# Substitutions in a minibinder against YjcQ

The starting design is a 75-residue minibinder that rests two helices against YjcQ protein from an unclassified Collinsella. Every structure and binding outcome here is predicted from modeled complexes, not measured.

Target sequence: MKLSRPFSMTSEKTRRKRGKRHGNATSTGNSSTASGASMAKNDYHVIVYRILLYLYTCLKGGEDVDPKRLDEIALAAGANERYWHYILCSLLDYGFISGAVRVEVDNTFDRVYGLDGACITPRGIEYLTDNSFMAKVRKFLKDAKDIAPFI

Starting design: QRILTRRERRFARAVAVIREAVKLHRSGDPRAAEEIRIAREVFLKNRDLEAELAAYFKRQGKEDWFDQFMRRFVQ

Computed backbone of the complex, before any changes:
């Protein structure tokens, strides 16, 4: 690791042609070329999968969302509070979940409240079931015996 | 995709933080102190919503929750 420059500099220079958006499996990957651990327990896509699967299960079963079950997902991933709320905010921003509320807090990261009223959206269901990254996560979790495929 | 007014967004945020703070406080959760501080910050920035917030919590059967929250502000 020479210095901090490669990451920020590569975001501009490596975008020179983005022809790599070819395969549907070309994931956006954080462009973190320094790390090969894209499927760690705290991997962004793994956490997203677990959140969306839980909310979808609640929706299909007519069950209320229990925020403690969401807390368990964060704990199992070892996700710090900033990362957890970043993920929740991204799910709201992409329209994968609704019902929760994003709140700006002075001098710190945005926080998400009202998770007991959260619901997966049709767009989130499509992402969970049809997205190639979610398929890879499902296989990863099945191989680690952490979660059975929901389909 | 319905666009909420600025007032409606402020109201929703205030409800969310107050509800969470009181819930954690009533359950003795160690996170309560921080959530109370956040909820206080949001409420003080939105004091013009106090009557609406009181009415909302009353309609939800949680008037005592809002009363408890307000006592925390007045010291």
């Amino acid at each position: 690791m020479k210095l901090s420059r490669p990451f920020s500099m590569t975001s501009e220079k490596t975008r020179r042609k983005r022809g790599k958006r070819h395969g549907n499996a070309t994931s956006t990957g954080n462009s973190s070329t320094a790390s090969g651990a894209s499927m760690a327990k705290n991997d962004y896509h793994v956490i997203v999968y677990r959140i969306l699967l839980y909310l979808y299960t609640c929706l299909k079963g007519g069950e209320d969302v229990d925020p403690k079950r969401l807390d368990e997902i964060a704990l199992a991933a070892g996700a710090n509070e900033r990362y957890w709320h970043y993920i929740l905010c991204s799910l709201l921003d992409y329209g994968f979940i609704s019902g929760a509320v994003r709140v700006e807090v002075d001098n710190t990261f945005d926080r998400v409240y009202g998770l007991d009223g959260a619901c997966i959206t049709p767009r989130g269901i499509e992402y969970l079931t049809d997205n190639s990254f979610m398929a890879k996560v499902r296989k990863f979790l099945k191989d680690a015996k952490d979660i059975a495929p929901f389909i | 995709q319905r666009i909420l007014t600025r007032r409606e967004r402020r109201f929703a945020r205030a409800v969310a933080v107050i509800r969470e703070a009181v819930k954690l406080h009533r359950s003795g959760d160690p996170r309560a102190a921080e959530e109370i501080r956040i909820a206080r910050e949001v409420f003080l920035k939105n004091r013009d919503l106090e009557a609406e917030l009181a009415a909302y919590f009353k309609r939800q059967g949680k008037e005592d929750w809002f009363d408890q929250f307000m006592r925390r502000f007045v010291q």

The binder's first helix lies over the target's strand residues Val101, Val103 and Tyr113. Its second helix covers Val105 and Tyr113 and forms salt bridges with Asp71, Asp106 and Arg111. Substituted residues always belong to the binder, and their contact partners to the target. Each design is compared with the parent, the best design up to that point.

Design 1. Lysine goes in place of Glu35, which pairs with Arg111 and hydrogen-bonds to Tyr113, and serine in place of Glu41, which hydrogen-bonds to the Asp106 backbone. With these substitutions, predicted binding is far poorer. No reliable pose emerges. Lysine may be repelled by Arg111, though its effect is not isolated.

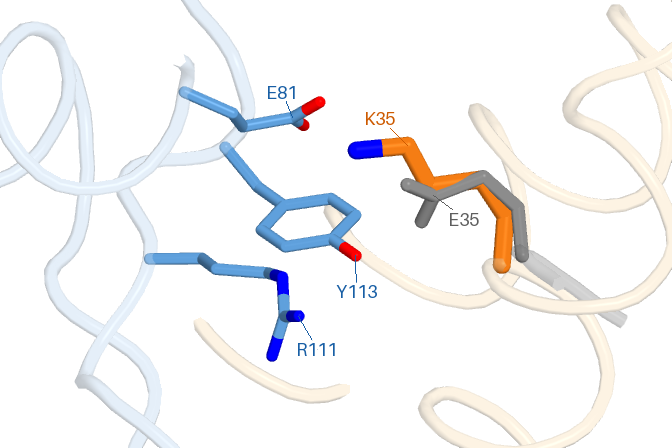
Lysine in place of Glu35 near Glu81, Arg111 and Tyr113, with the old side chain gray, the new one orange and target residues blue. These views use one predicted model apiece and draw its polar contacts as dashes; the discussion ignores those that don't recur across predictions.

Design 2. Glutamate goes in place of Val17, which sits against Val103 and Tyr113. In silico, affinity declines sharply, and the binder's placement becomes uncertain. Burying a charge against this hydrophobic patch is probably costly.

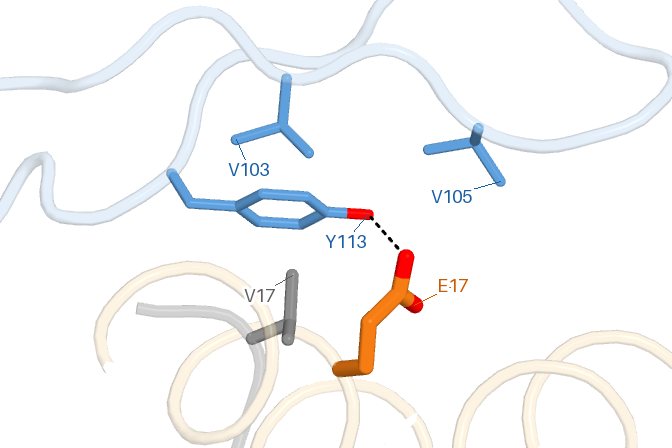
Glutamate in place of Val17, with Val103, Val105 and Tyr113.

Design 3. Glutamate goes in place of Arg31, the partner of Asp71, and lysine in place of Glu41, beside Asp106. The pair likely makes a much looser binder. No dependable complex is modeled. Turning the attraction to Asp71 into repulsion is a plausible cause, but Lys41 may contribute.

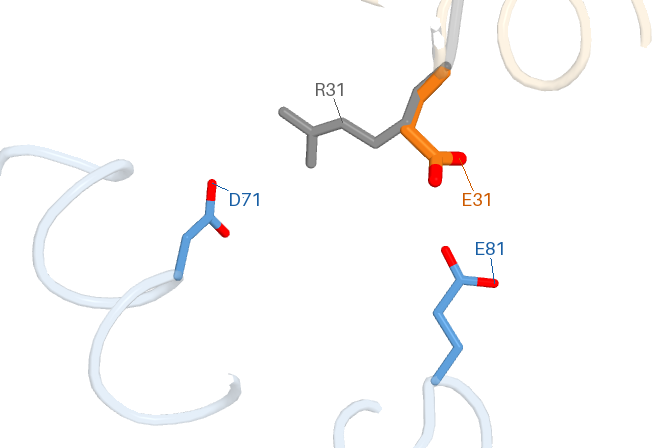
Glutamate in place of Arg31, overlaid on the parent's pose, with Asp71 and Glu81.

Design 4. Glycine goes in place of Ala16, which touches Val101, and aspartate in place of Glu41, next to Asp106. Binding is then likely to be far poorer, and the pose is unresolved. Glycine removes a methyl contact and may loosen the helix, while aspartate keeps a negative charge near Asp106.

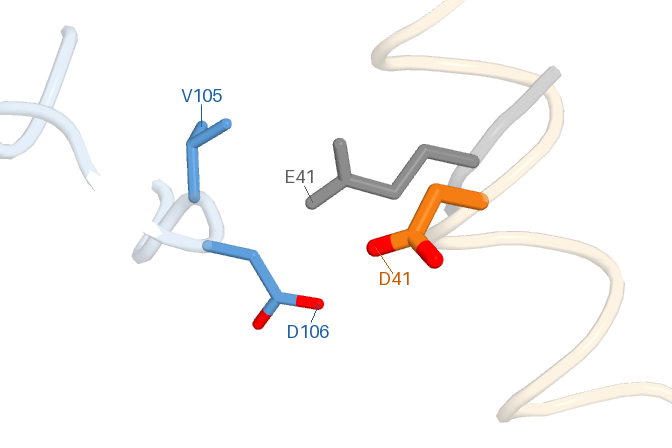
Aspartate in place of Glu41, with Val105 and Asp106.

Design 5. Tryptophan goes in place of Val17, over Val103 and Tyr113, and lysine in place of Arg31, opposite Asp71. Computed affinity falls steeply, with no trustworthy pose. The indole may be too bulky, and lysine may reach Asp71 less well despite keeping the charge.

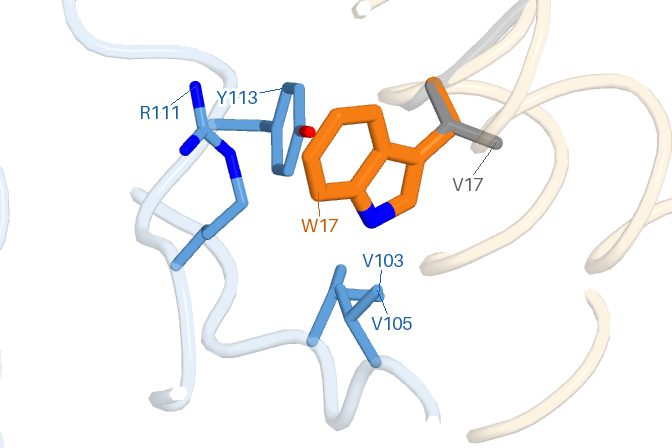
Tryptophan in place of Val17, overlaid on the parent's pose, with Val103, Val105, Arg111 and Tyr113.

Design 6. Phenylalanine goes in place of Glu35, which engages Arg111 and Tyr113. This likely makes a far looser binder, and the model cannot settle its position. The ring offers neither a salt bridge nor a hydrogen bond to tyrosine, suggesting that this site needs a polar group.

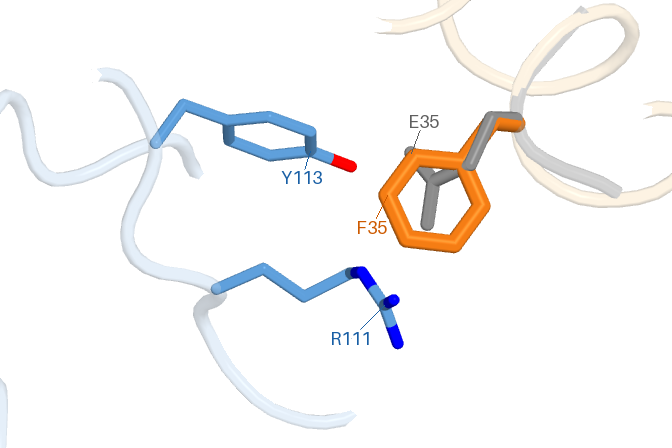
Phenylalanine in place of Glu35, overlaid on the parent's pose, with Arg111 and Tyr113.

Design 7. Phenylalanine goes in place of Ile38, which lies on Val105 and Arg111, and histidine in place of Lys45, the partner of Asp106. Predicted binding is much poorer, and the docking is unreliable. The larger ring could crowd the interface, and a mostly neutral histidine would give up the salt bridge.

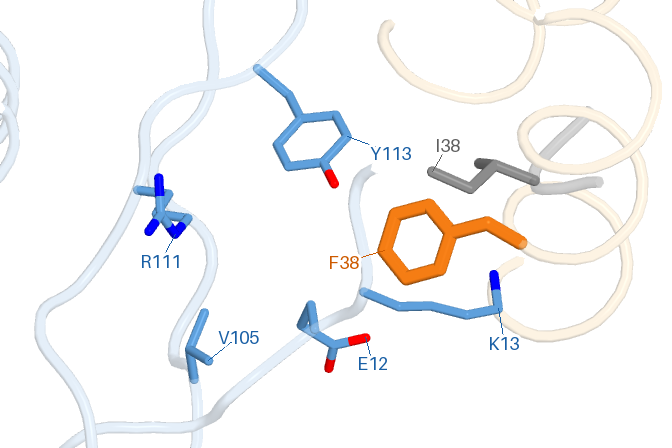
Phenylalanine in place of Ile38, with Val105, Arg111 and Tyr113 among the target residues.

Design 8. Leucine goes in place of Val17, against Val103 and Tyr113, and asparagine in place of Glu41, against Asp106. In silico, affinity drops far below the parent's. No clear binding mode remains. Even one extra carbon at position 17 may be too much, although Asn41 confounds that reading.

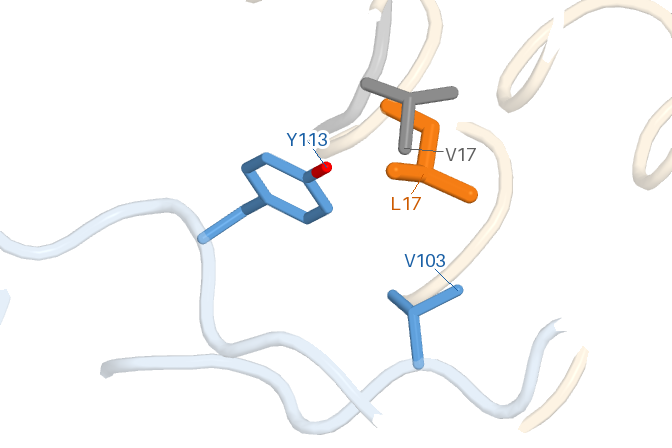
Leucine in place of Val17, with Val103 and Tyr113.

Design 9. Methionine alone goes in place of Val17, the contact for Val103 and Tyr113. It likely makes the binder much looser, with no well-defined pose. Since methionine is also hydrophobic, the site appears to select for valine's compact, branched shape.

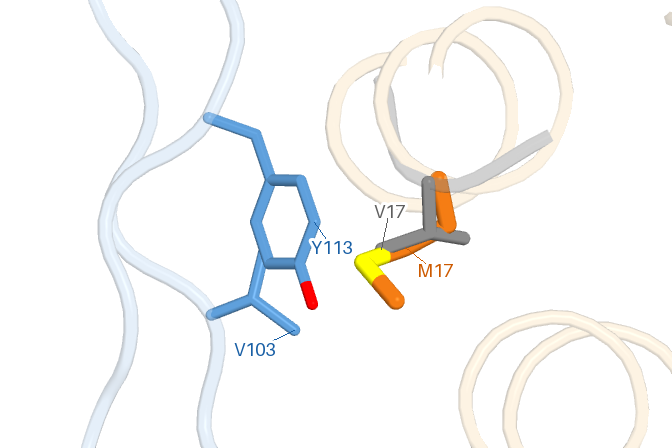
Methionine in place of Val17, overlaid on the parent's pose, with Val103 and Tyr113.

Design 10. Glutamine goes in place of Glu35, at Arg111 and Tyr113, and valine in place of Glu41, at Asp106. Binding is likely to be poorer. The binder shifts, bringing Ala16 onto Tyr113. Gln35 keeps its packing and hydrogen bond with Tyr113 but has no salt bridge, and Val41 makes no lasting contact. The lost pairing with Arg111 may explain the decline.

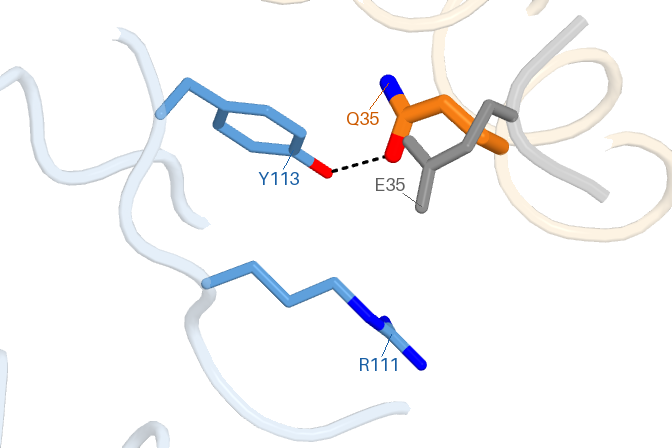
Glutamine in place of Glu35, with Arg111 and Tyr113.

Design 11. Glycine goes in place of Glu41, which bonds to the Asp106 backbone but sits near its like charge, and glutamine in place of Val42, which only grazes Val103. Computed affinity improves, and this design becomes the parent. In a shifted pose, Gly41 has no stable contact, while Gln42 lies against Val103 and hydrogen-bonds to the Glu104 backbone. The new bond, relief of repulsion, or both could account for the gain.

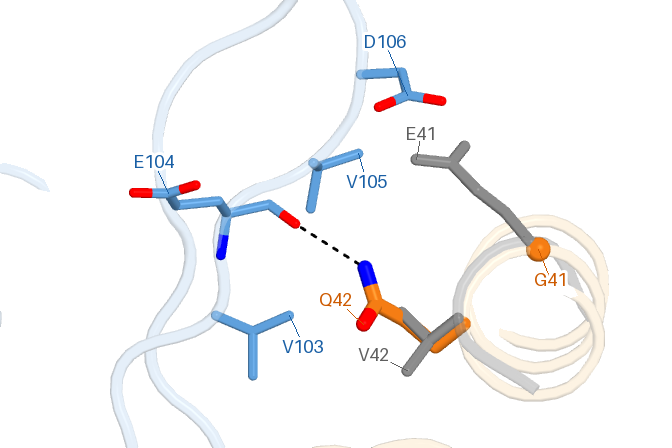
Glutamine in place of Val42 and glycine in place of Glu41, with Val103, Glu104, Val105 and Asp106.

Design 12. Leucine goes in place of Arg13, which lies across Val101 and Val103, and asparagine in place of Ile38, on Val105 and Arg111. Together they likely make a far looser binder, whose position is uncertain. Asparagine may cover Val105 poorly, and leucine may fit awkwardly against the strand.

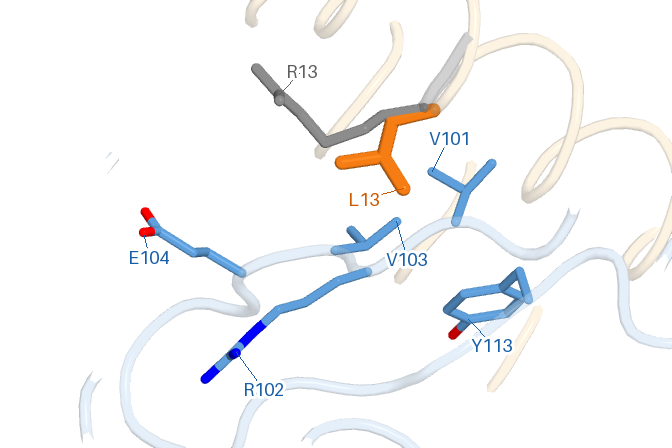
Leucine in place of Arg13, overlaid on the parent's pose, with Val101 to Glu104 and Tyr113.

Design 13. Phenylalanine goes in place of Val17, lysine in place of Arg19, aspartate in place of Glu35 and asparagine in place of Lys45. In the parent, Val17 touches Val103 and Tyr113, Arg19 pairs with Asp116, Glu35 engages Arg111 and Tyr113, and Lys45 pairs with Asp106. Predicted binding is far poorer, without a credible pose. Extra bulk at position 17 is a suspect, but three salt bridges are also put at risk.

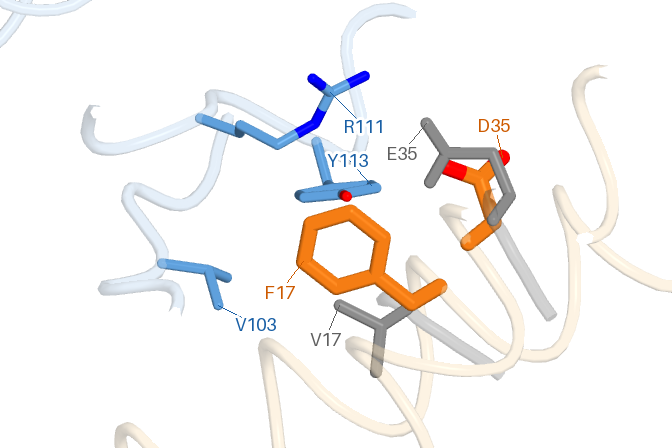
Aspartate in place of Glu35 and phenylalanine in place of Val17, overlaid on the parent's pose, with Val103, Arg111 and Tyr113.

Design 14. Glutamate goes in place of Lys23, which brushes Pro67, and aspartate in place of Glu35, at Arg111 and Tyr113. In silico, affinity declines sharply. Glu23 makes no consistent contact, and Asp35 holds Tyr113 but no longer pairs with Arg111. That loss may matter in this parent, though the charge reversal at position 23 could also be responsible.

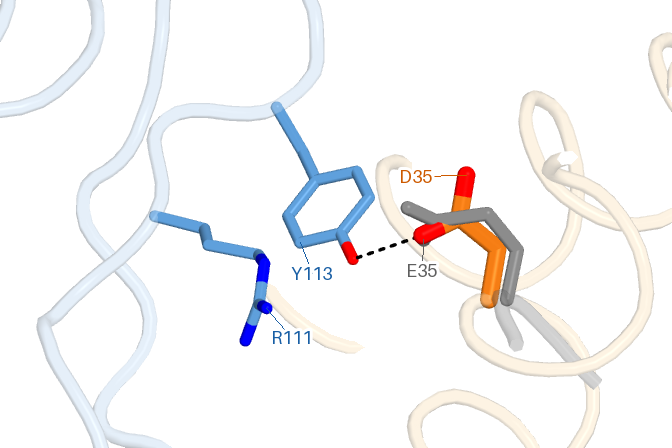
Aspartate in place of Glu35, with Arg111 and Tyr113.

Design 15. Tyrosine goes in place of Ala16, on Val101, and histidine in place of Lys45, opposite Asp106. These likely make a much looser binder, and no convincing complex results. Tyrosine may not fit where a methyl group sat, and histidine probably weakens the pairing with Asp106.

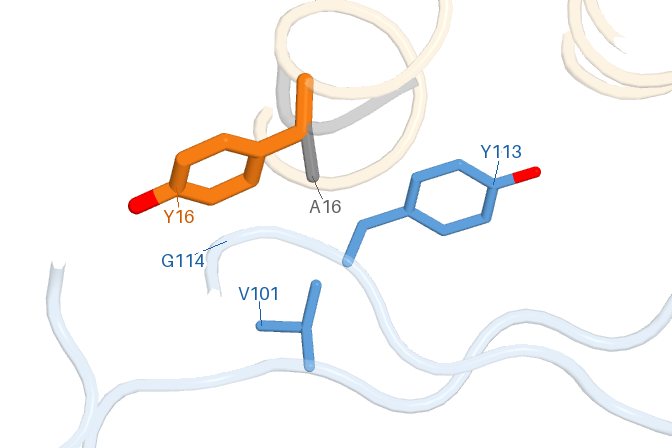
Tyrosine in place of Ala16, with Val101, Tyr113 and Gly114.

Design 16. Alanine goes in place of Arg13, which spans Val101 and Val103. Binding is likely to be better, and this design becomes the parent. The pose shifts, and Ala13 touches only Val103. Arginine made no salt bridge here, so removing its bulk and charge may let the helix seat more comfortably.

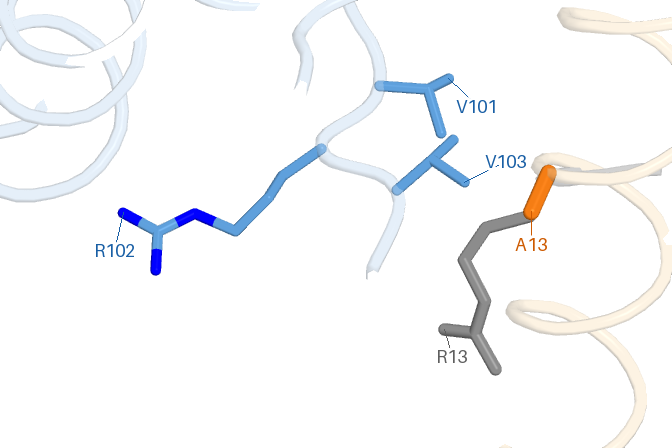
Alanine in place of Arg13, with Val101, Arg102 and Val103.

Design 17. Arginine goes in place of Ala12, glutamine in place of Glu20, glutamate in place of Ser27 and aspartate in place of Glu35. Ala12 skims Val101, Glu20 rests on Tyr113, and Ser27 has no regular partner. Glu35 engages Arg111 and Tyr113 but now also lies near the like-charged Glu81. Computed affinity improves, giving a new parent. The binder shifts, yet positions 12, 20 and 27 keep the same contacts. Asp35 retains Tyr113 and loses both the Arg111 bridge and the close approach to Glu81, while the binder's Glu34 pairs with Arg111 in this model. That pairing may be why aspartate is tolerated here, but no single substitution can be credited.

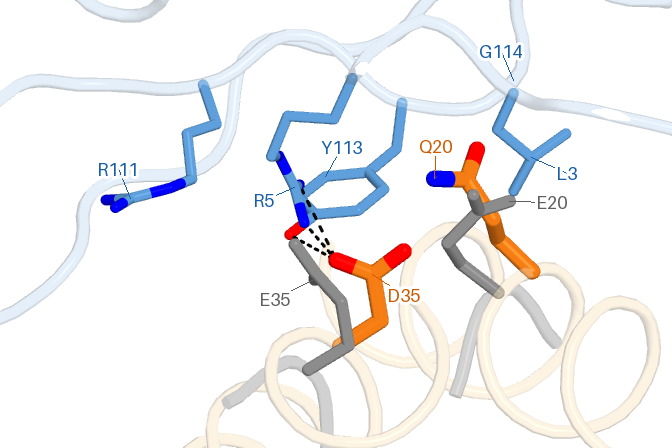
Aspartate in place of Glu35 and glutamine in place of Glu20, with Leu3, Arg5, Arg111, Tyr113 and Gly114.

Design 18. Isoleucine goes in place of Ala13, on Val103, and histidine in place of Gln42, which meets Val103 and the Glu104 backbone. The pair likely makes a looser binder. Ile13 still touches Val103, but His42 loses both contacts. As the pose shifts, Ala16 leaves Val101 and Glu27 gains a salt bridge with Lys68, which apparently does not compensate.

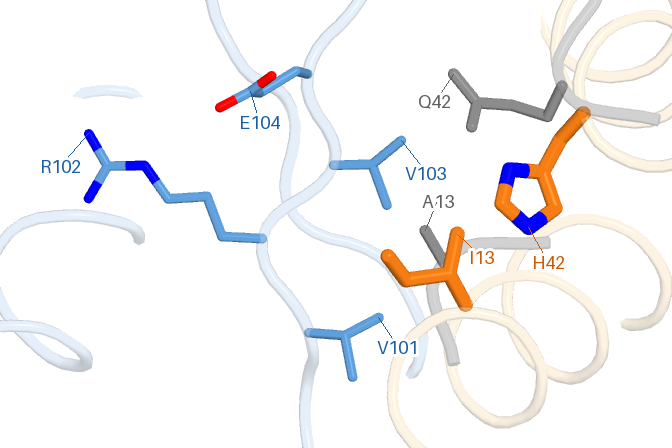
Isoleucine in place of Ala13 and histidine in place of Gln42, with Val101 to Glu104.

Design 17 is the best overall, with a confidently modeled interface and far better predicted binding than the start. It carries Arg12, Ala13, Gln20, Glu27, Asp35, Gly41 and Gln42.

Final design: QRILTRRERRFRAAVAVIRQAVKLHREGDPRAAEDIRIARGQFLKNRDLEAELAAYFKRQGKEDWFDQFMRRFVQ

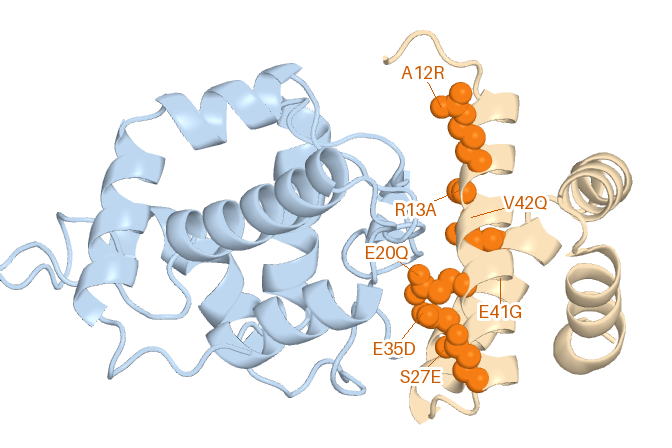
The final complex, with the target pale blue, the binder pale orange and side chains that differ from the start as orange spheres.

Against this target, the predictions favor small hydrophobic residues over Val101, Val103 and Tyr113: alanine at binder positions 13 and 16, and valine at 17. On the second helix they favor isoleucine at 38 against Val105, a hydrogen-bonding partner for Tyr113 at 35, and glutamine at 42 reaching the Glu104 backbone, alongside glycine at 41. The preferred models also keep an acid at 34 or 35 for Arg111, with Arg19, Arg31 and Lys45 facing Asp116, Asp71 and Asp106. The predictions most clearly disfavor a longer or charged residue at 17 and phenylalanine at 35. Extra bulk at 13, 16 or 38, and replacement of the salt-bridging basic residues, also look unfavorable, but are seen only alongside other substitutions.